# Substitutions in a minibinder against a Flavobacterium PKD domain-containing protein

Target, a PKD domain-containing protein from Flavobacterium: MKNKIVFSMLFLGALLTGCSNDSVTEAPNYSDVTWYASTPLKTTENAVIGVGKAISIFDLSQGALSHEWKISEGSNFLKTGFKNGDGTGIPPDLTAFIDADKGLMTTDKTVYILYPTVGTYTITLKNTFKDKVIYKGDPEVESVLVDGVWVFEQTFTVTVI

Starting minibinder, 70 residues: MRRRLEVIARVLHSLKFSDKKFKKALKELKKEVKSFSKEDRKFFAKIVKENLEDIDVDEETYNKIMNVLQ

Here is the predicted structure of the unmutated complex.
Amino acid sequence: MKNKIVFSMLFLGALLTGCSNDSVTEAPNYSDVTWYASTPLKTTENAVIGVGKAISIFDLSQGALSHEWKISEGSNFLKTGFKNGDGTGIPPDLTAFIDADKGLMTTDKTVYILYPTVGTYTITLKNTFKDKVIYKGDPEVESVLVDGVWVFEQTFTVTVI
Amino acid sequence: MRRRLEVIARVLHSLKFSDKKFKKALKELKKEVKSFSKEDRKFFAKIVKENLEDIDVDEETYNKIMNVLQ
Repeated sequence: MKNKIVFSMLFLGALLTGCSNDSVTEAPNYSDVTWYASTPLKTTENAVIGVGKAISIFDLSQGALSHEWKISEGSNFLKTGFKNGDGTGIPPDLTAFIDADKGLMTTDKTVYILYPTVGTYTITLKNTFKDKVIYKGDPEVESVLVDGVWVFEQTFTVTVI
Repeated sequence: MRRRLEVIARVLHSLKFSDKKFKKALKELKKEVKSFSKEDRKFFAKIVKENLEDIDVDEETYNKIMNVLQ
């Protein structure tokens, strides 16, 4: 059985180990695989977002041979030309920006994902690399050798309420 | 480092919001860039450029971001 989510998150571990490191970090300690999401996506807990809202997600990984975002039924990639607000205070109807051509998978590194209905959904990042990469989280997540390439594949769960 | 990537990502995120939010995020990036080496600027400019290729951004906004990283 997989262990339950533990309180010792990457952030806590980083604080505990930061004192032993030199303050000078050249080619900074970036993971070769990394991402940003406007609703944080963590390897150890579900993300939570309000219904009708979208998540901005950027794959910031370096040196990947290939990249892919997959999403589950009921979530939608958005066209990249939308604006989430123009300063008027009126929320835009984001359903007008659903990108039907992407369906549930894209090789775009930057995506926006809309959740029009309550439920539980997944987002899967899949990157391949020439060499082994390790996501330097807490816990660390290692890529796996498959057919001559190193695959990093991570599924995140999004709870929409 | 993660902080630097996060500041950059906030500029990218702000592109879907008001000019006020974009200008604030860009100001934070300008502060961070003061500590960047030339190699760092090239590294982060590459990341930003790759992500902007997937975003429909006008030339003026693109130039504002890329000029900070030069």

The binder's first and third helices lie against target strands bearing Tyr36, Phe58, Thr110 and Tyr112. Target loops add Tyr30, Leu60, Gln62, Lys109 and the stretch from Thr80 to Gly85. All structures and binding outcomes here are computed, and none is measured.

## Step 1: Asn51 to His

Q: Binder Asn51, in helix 3, hydrogen-bonds to target Thr110. Would the His variant bind more weakly than the starting design, or more strongly?

A: More strongly, by prediction, and it becomes the current lead. His51 keeps those bonds, adds one to the backbone of target Asp59 and rests against Leu60 and Lys109. The ring's reach may explain the gain.

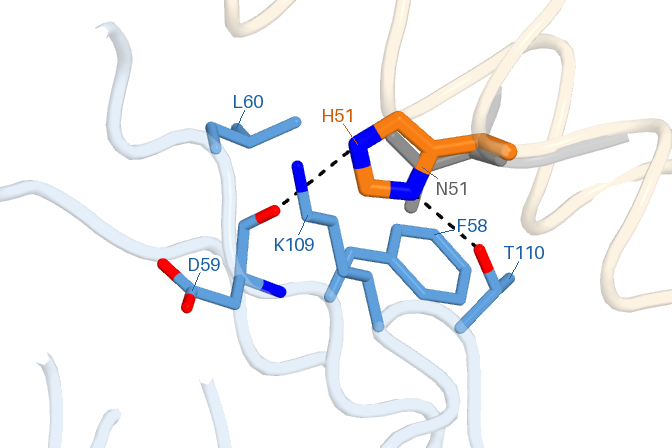
Asn51 (gray) to His (orange), with target Asp59, Leu60, Lys109 and Thr110 (blue). Here and below, any dashes link polar atoms that lie close in one sampled model; the description keeps to bonds found in a majority of the models.

## Step 2: Asp54 to Pro

Q: Binder Asp54 ends helix 3, hydrogen-bonding to the backbone of target Lys109 and Thr110, close to the like-charged Asp108. Is Pro a downgrade?

A: Yes, a predicted downgrade. Pro54 only grazes target Thr80. Its side chain cannot hydrogen-bond and may distort the helix end.

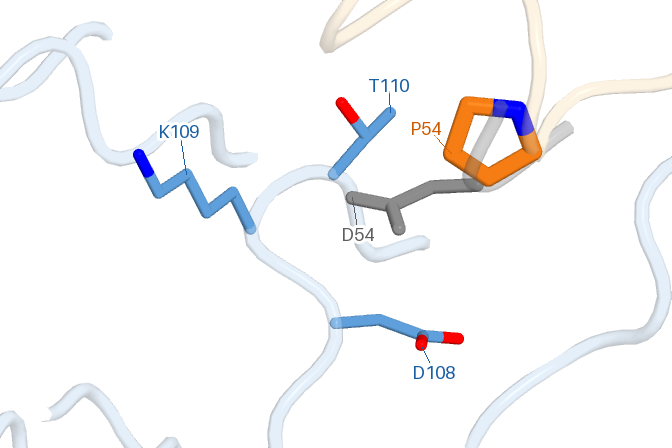
Asp54 to Pro, with target Asp108, Lys109 and Thr110.

## Step 3: Leu15 to Glu

Q: Binder Leu15, in helix 1, hydrogen-bonds through its backbone to target Lys83. Does Glu cost any binding?

A: Yes, predicted binding falls, even though Glu15 forms a salt bridge with target Lys83. An exposed charge pair may not repay the contacts that binder His13 and Asp54 lose.

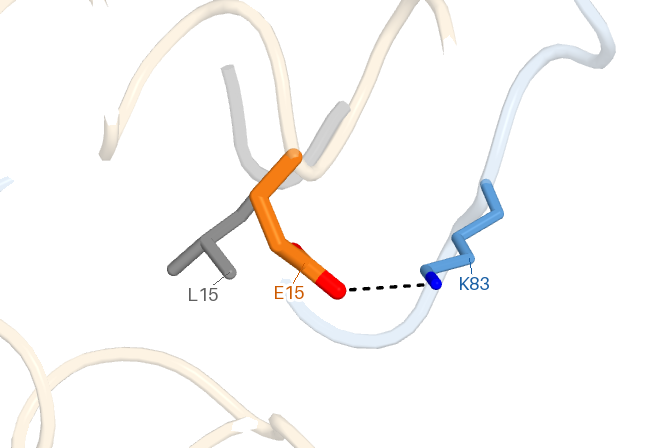
Leu15 to Glu, with target Lys83.

## Step 4: Ala9 to Leu, Asp40 to Gln and Glu59 to Trp

Q: Binder Ala9, in helix 1, sits against target Tyr36 and Phe58. Binder Asp40 (helix 3) and Glu59 (helix 4) make no lasting contact. Do these substitutions together raise, lower or preserve binding?

A: They lower predicted binding sharply, leaving no reliable bound arrangement. Leucine may crowd the target's aromatic rings, but no single substitution can be blamed.

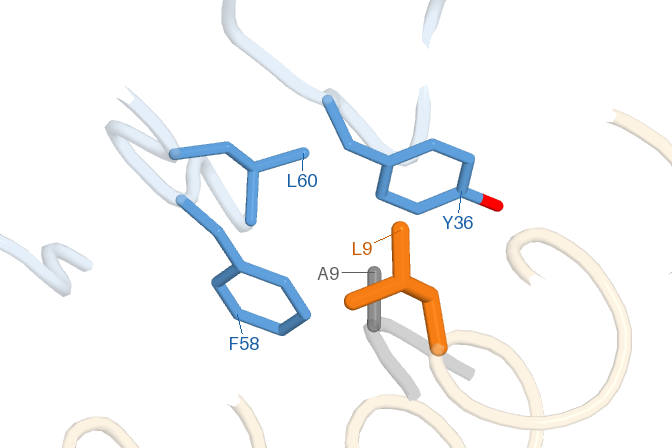
Ala9 to Leu, with target Tyr36, Phe58 and Leu60.

## Step 5: Asp54 to Asn

Q: Binder Asp54 bonds to target Lys109 and Thr110 beside the negative Asp108. Would neutral Asn bind more weakly than the current lead, or more strongly?

A: Probably neither; the predictions are roughly equal, and Asp stays. Asn54 only brushes target Thr80 and Thr110. Relief from repulsion may offset the lost hydrogen bonds.

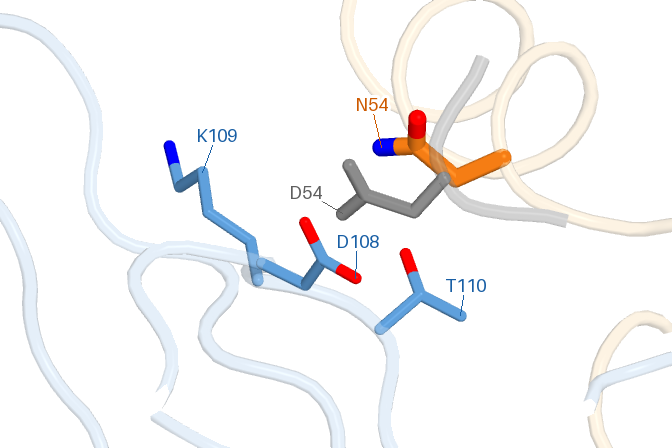
Asp54 to Asn, with target Asp108, Lys109 and Thr110.

## Step 6: Lys16 to Gly

Q: Binder Lys16, in helix 1, lies against target Phe82 and Tyr112 and bonds to the backbone of Thr80 and Asn84. Should Gly count as a downgrade?

A: No, it is predicted to be a lateral move, and Lys stays. The binder shifts, with Gly16 just reaching target Phe82 and Lys83. The long side chain appears dispensable.

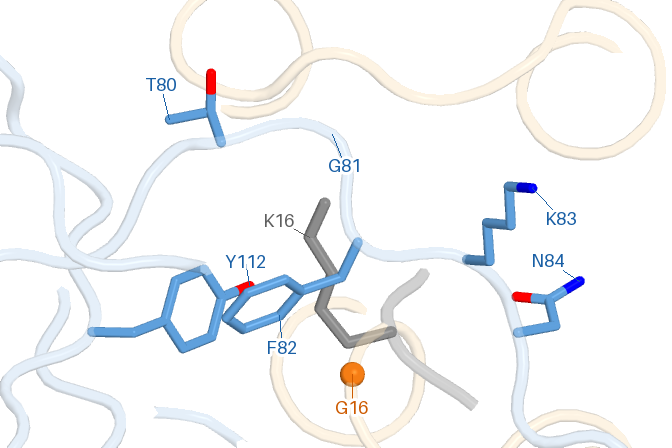
Lys16 to Gly, with target Thr80, Phe82, Asn84 and Tyr112.

## Step 7: Arg2 to Trp

Q: Binder Arg2, early in helix 1, touches target Lys136 and bonds to its backbone. Does Trp cost anything?

A: No, computed binding holds, and the current lead stands. Trp2 leans on target Thr34 instead, apparently trading one peripheral contact for another.

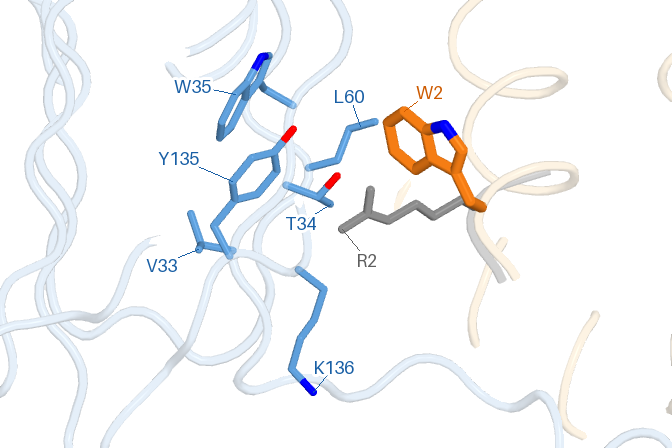
Arg2 to Trp, with target Thr34 and Lys136.

## Step 8: Ile55 to Trp

Q: Binder Ile55, in the loop after helix 3, contacts target Thr110 and Tyr112. Does Trp raise, lower or preserve binding?

A: It lowers predicted binding greatly. Trp55 keeps both partners and adds target Thr80, Phe82 and Val111, while binder Arg2 and His13 lose some packing. The bulky ring may unseat helix 1, so more contacts need not mean a better fit.

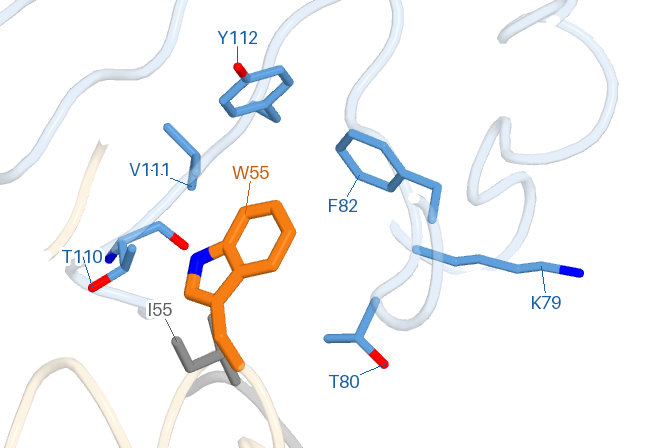
Ile55 to Trp, with target Thr80, Phe82, Thr110 and Tyr112.

## Step 9: Asp56 to Leu

Q: Binder Asp56, in the same loop, skims target Thr80. Would the Leu variant bind more weakly or more strongly?

A: Neither, by prediction, so Asp stays. Leu56 makes the same faint contact, probably too little for its hydrophobicity to matter.

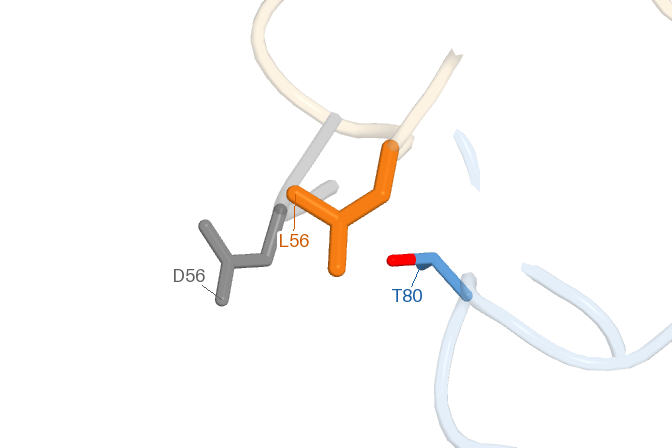
Asp56 to Leu, with target Thr80.

## Step 10: His51 to Ile

Q: Binder His51 hydrogen-bonds to target Asp59 and Thr110 and touches Leu60 and Lys109. Is Ile a downgrade?

A: Yes, a large predicted downgrade, and the binder can no longer be placed with confidence. This position likely needs side-chain hydrogen bonding, which Asn and His offer and Ile cannot.

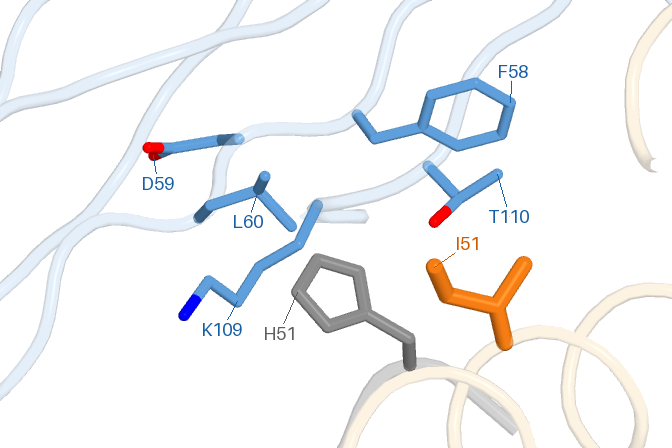
His51 to Ile, with target Asp59, Leu60, Lys109 and Thr110.

## Step 11: Phe17 to Glu

Q: Binder Phe17 ends helix 1, resting on target Asn84 and bonding through its backbone to Lys83. Does Glu cost any binding?

A: No, it gains predicted binding and joins the current lead. Glu17 hydrogen-bonds to target Asn84, which suggests that a polar side chain suits this loop better than an aromatic ring.

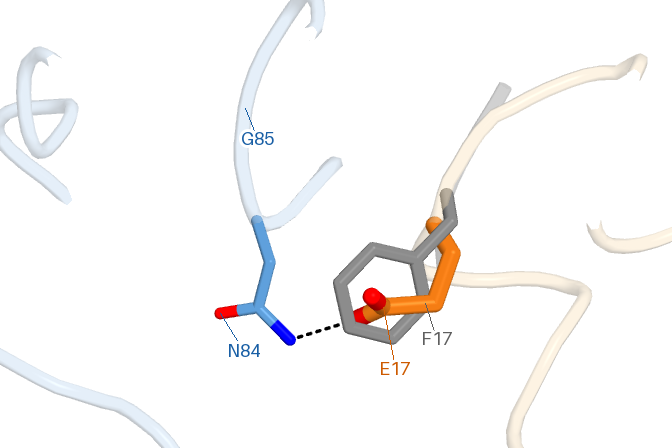
Phe17 to Glu, with target Asn84 and Gly85.

## Step 12: Asp54 to Thr

Q: Binder Asp54 still bonds to target Lys109 and Thr110. Does Thr raise, lower or preserve binding?

A: It lowers modelled binding steeply. Thr54 only grazes target Thr80 and Thr110, and binder His51 loses its backbone bond to Thr110. Asn also gives up Asp's bonds yet is tolerated, so shape may matter: branched Thr, like Pro, suits a helix poorly.

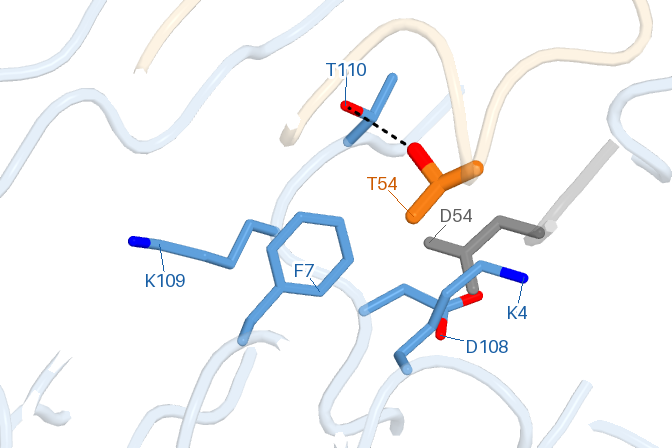
Asp54 to Thr, with target Asp108, Lys109 and Thr110.

## Step 13: Phe44 to Val

Q: Binder Phe44, in helix 3, has no consistent target contact in the current lead. Would Val bind more weakly or more strongly?

A: More weakly, by prediction. Val44 has no steady partner either, but the binder shifts. The larger ring may help hold the helices in position.

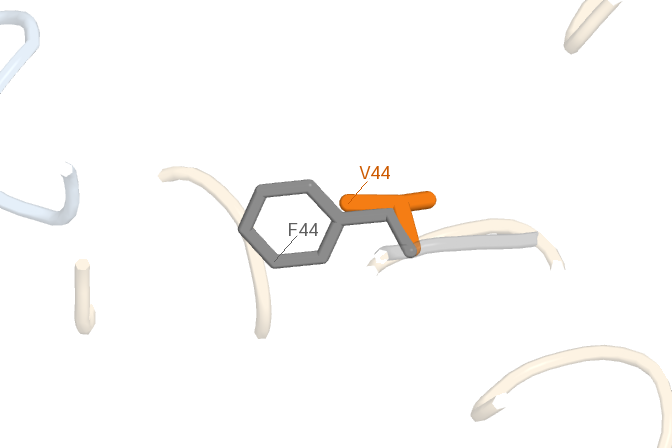
Phe44 to Val, with the old binder overlaid on the new pose and no target residue near enough to draw.

## Step 14: Leu5 to Ala

Q: Binder Leu5, in helix 1, lightly contacts target Thr34 and Leu60. Should Ala count as a downgrade?

A: Yes, a severe one in the prediction. Ala5 brushes target Tyr30 and Leu60, while binder His13, His51 and Asp54 lose contacts. Bulk here may steady the wider interface.

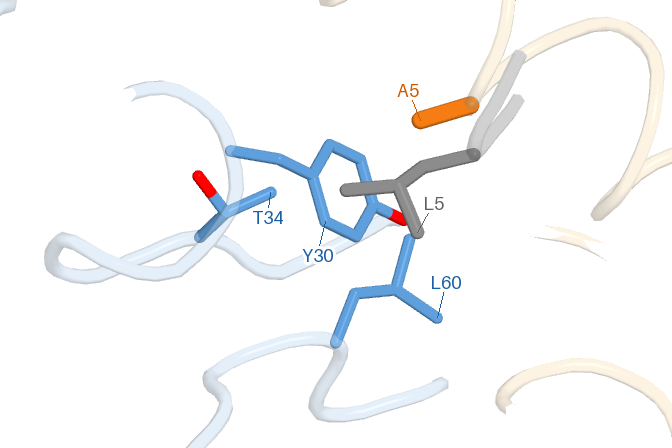
Leu5 to Ala, with target Tyr30, Thr34 and Leu60.

## Step 15: Lys16 to Ser

Q: Binder Lys16 contacts target Thr80, Phe82, Asn84 and Tyr112. Does shortening it to Ser cost anything?

A: No, predicted binding improves, and Ser enters the current lead. Ser16 keeps the packing against target Phe82 and Tyr112 and the backbone bond with Asn84, and binder Leu12 gains a backbone bond to Tyr112. Serine may allow a closer fit while retaining contacts that glycine loses.

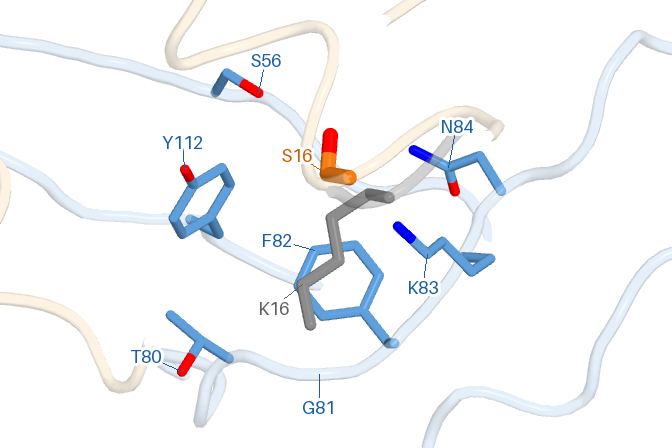
Lys16 to Ser, with target Thr80, Phe82, Asn84 and Tyr112.

## Step 16: Leu5 to Tyr, Ala45 to Gly and His51 to Asn

Q: Binder Leu5 now rests on target Leu60, binder Ala45 (helix 3) has no lasting contact, and binder His51 engages target Lys109 and Thr110. Does this combination raise, lower or preserve binding?

A: It raises predicted binding, and all three carry forward. Tyr5 lies against target Tyr30, Thr34 and Leu60 and bonds to the Ser31 backbone. Asn51 touches target Phe58 and bonds to Asp59 and Thr110, while Gly45 finds no partner. The binder shifts, and its Arg4 and Asp40 gain hydrogen bonds to target Tyr30. Tyr5 plausibly contributes, but its effect is not isolated.

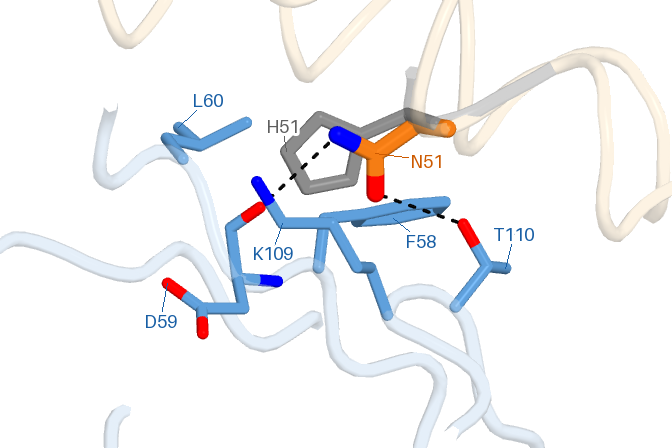
His51 to Asn, with the old binder overlaid on the new pose beside target Phe58, Asp59 and Thr110.

## Step 17: Glu50 to Asp

Q: Binder Glu50, in helix 3, hydrogen-bonds to target Gln62 and forms a salt bridge with Lys109. Would Asp bind more weakly or more strongly?

A: Probably neither; computed binding is similar, and Glu stays. The shorter Asp50 scarcely reaches either partner, suggesting that these interactions add little.

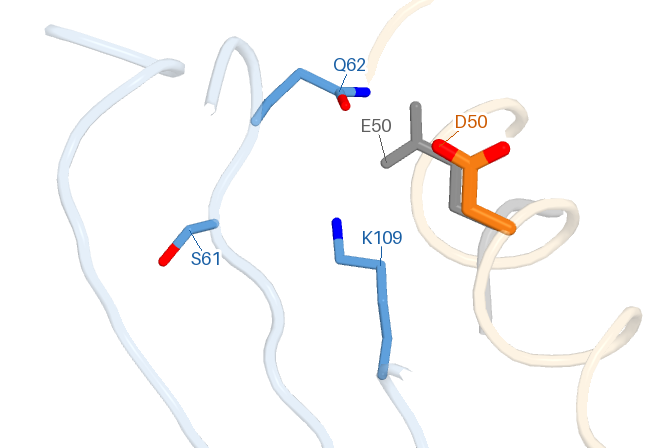
Glu50 to Asp, with target Gln62 and Lys109.

## Step 18: Arg4 to Phe

Q: Binder Arg4, in helix 1, hydrogen-bonds to target Tyr30. Is Phe a downgrade?

A: Yes, a predicted downgrade. Phe4 makes no stable target contact, so the hydrogen bond seems to be lost with no ring packing in return.

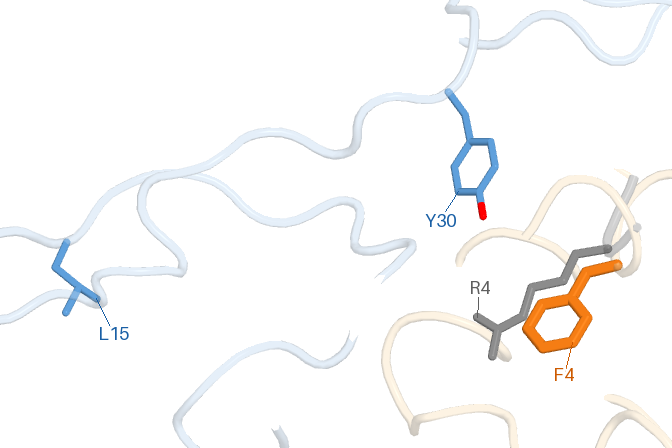
Arg4 to Phe, with the target's Leu15 and Tyr30.

## Step 19: Asp40 to Ile

Q: Binder Asp40, in helix 3, also hydrogen-bonds to target Tyr30. Does Ile cost any binding?

A: Yes, predicted binding drops. Ile40 finds no steady partner, the binder shifts, and its Arg4 and Phe44 also lose target Tyr30. Asp40 probably helps organize this cluster.

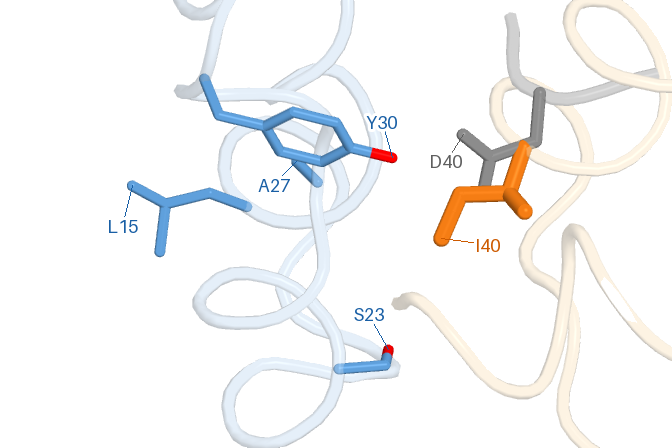
Asp40 to Ile, with the old binder overlaid on the new pose beside target Ala27 and Tyr30.

## The best design and what the target favors

The design from step 16 is the best overall, with a confidently modelled interface and far better predicted binding than the start. Its net substitutions are Leu5 to Tyr, Lys16 to Ser, Phe17 to Glu and Ala45 to Gly.

Final sequence: MRRRYEVIARVLHSLSESDKKFKKALKELKKEVKSFSKEDRKFFGKIVKENLEDIDVDEETYNKIMNVLQ

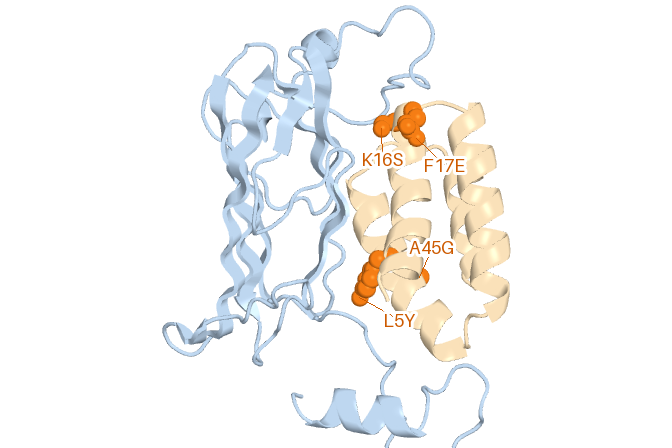
The final complex, with the target pale blue, the binder pale orange and side chains that differ from the start as orange spheres.

Along binder helix 1, the predictions favor a large side chain at position 5, near target Tyr30 and Leu60, with Ala9, Leu12 and His13 covering target Tyr36 and Phe58. At the helix end, they prefer small Ser16 and polar Glu17, whose backbones pair with the target loop around Asn84.

Along binder helix 3, they favor hydrogen-bonding Asn or His at position 51, facing target Thr110, and Asp or Asn at 54. Around target Tyr30, they favor the binder's polar Arg4 and Asp40 and aromatic Phe44. Binder Phe43 and Ile47 add packing but are untested, while positions 2, 50 and 56 tolerate the substitutions tried.

The predictions disfavor hydrophobic replacements at binder positions 4, 40 and 51, smaller side chains at 5 and 44, Glu at 15, Pro or Thr at 54, and Trp at 55. Enlarging Ala9 is also suspect, though it is tested only alongside other substitutions.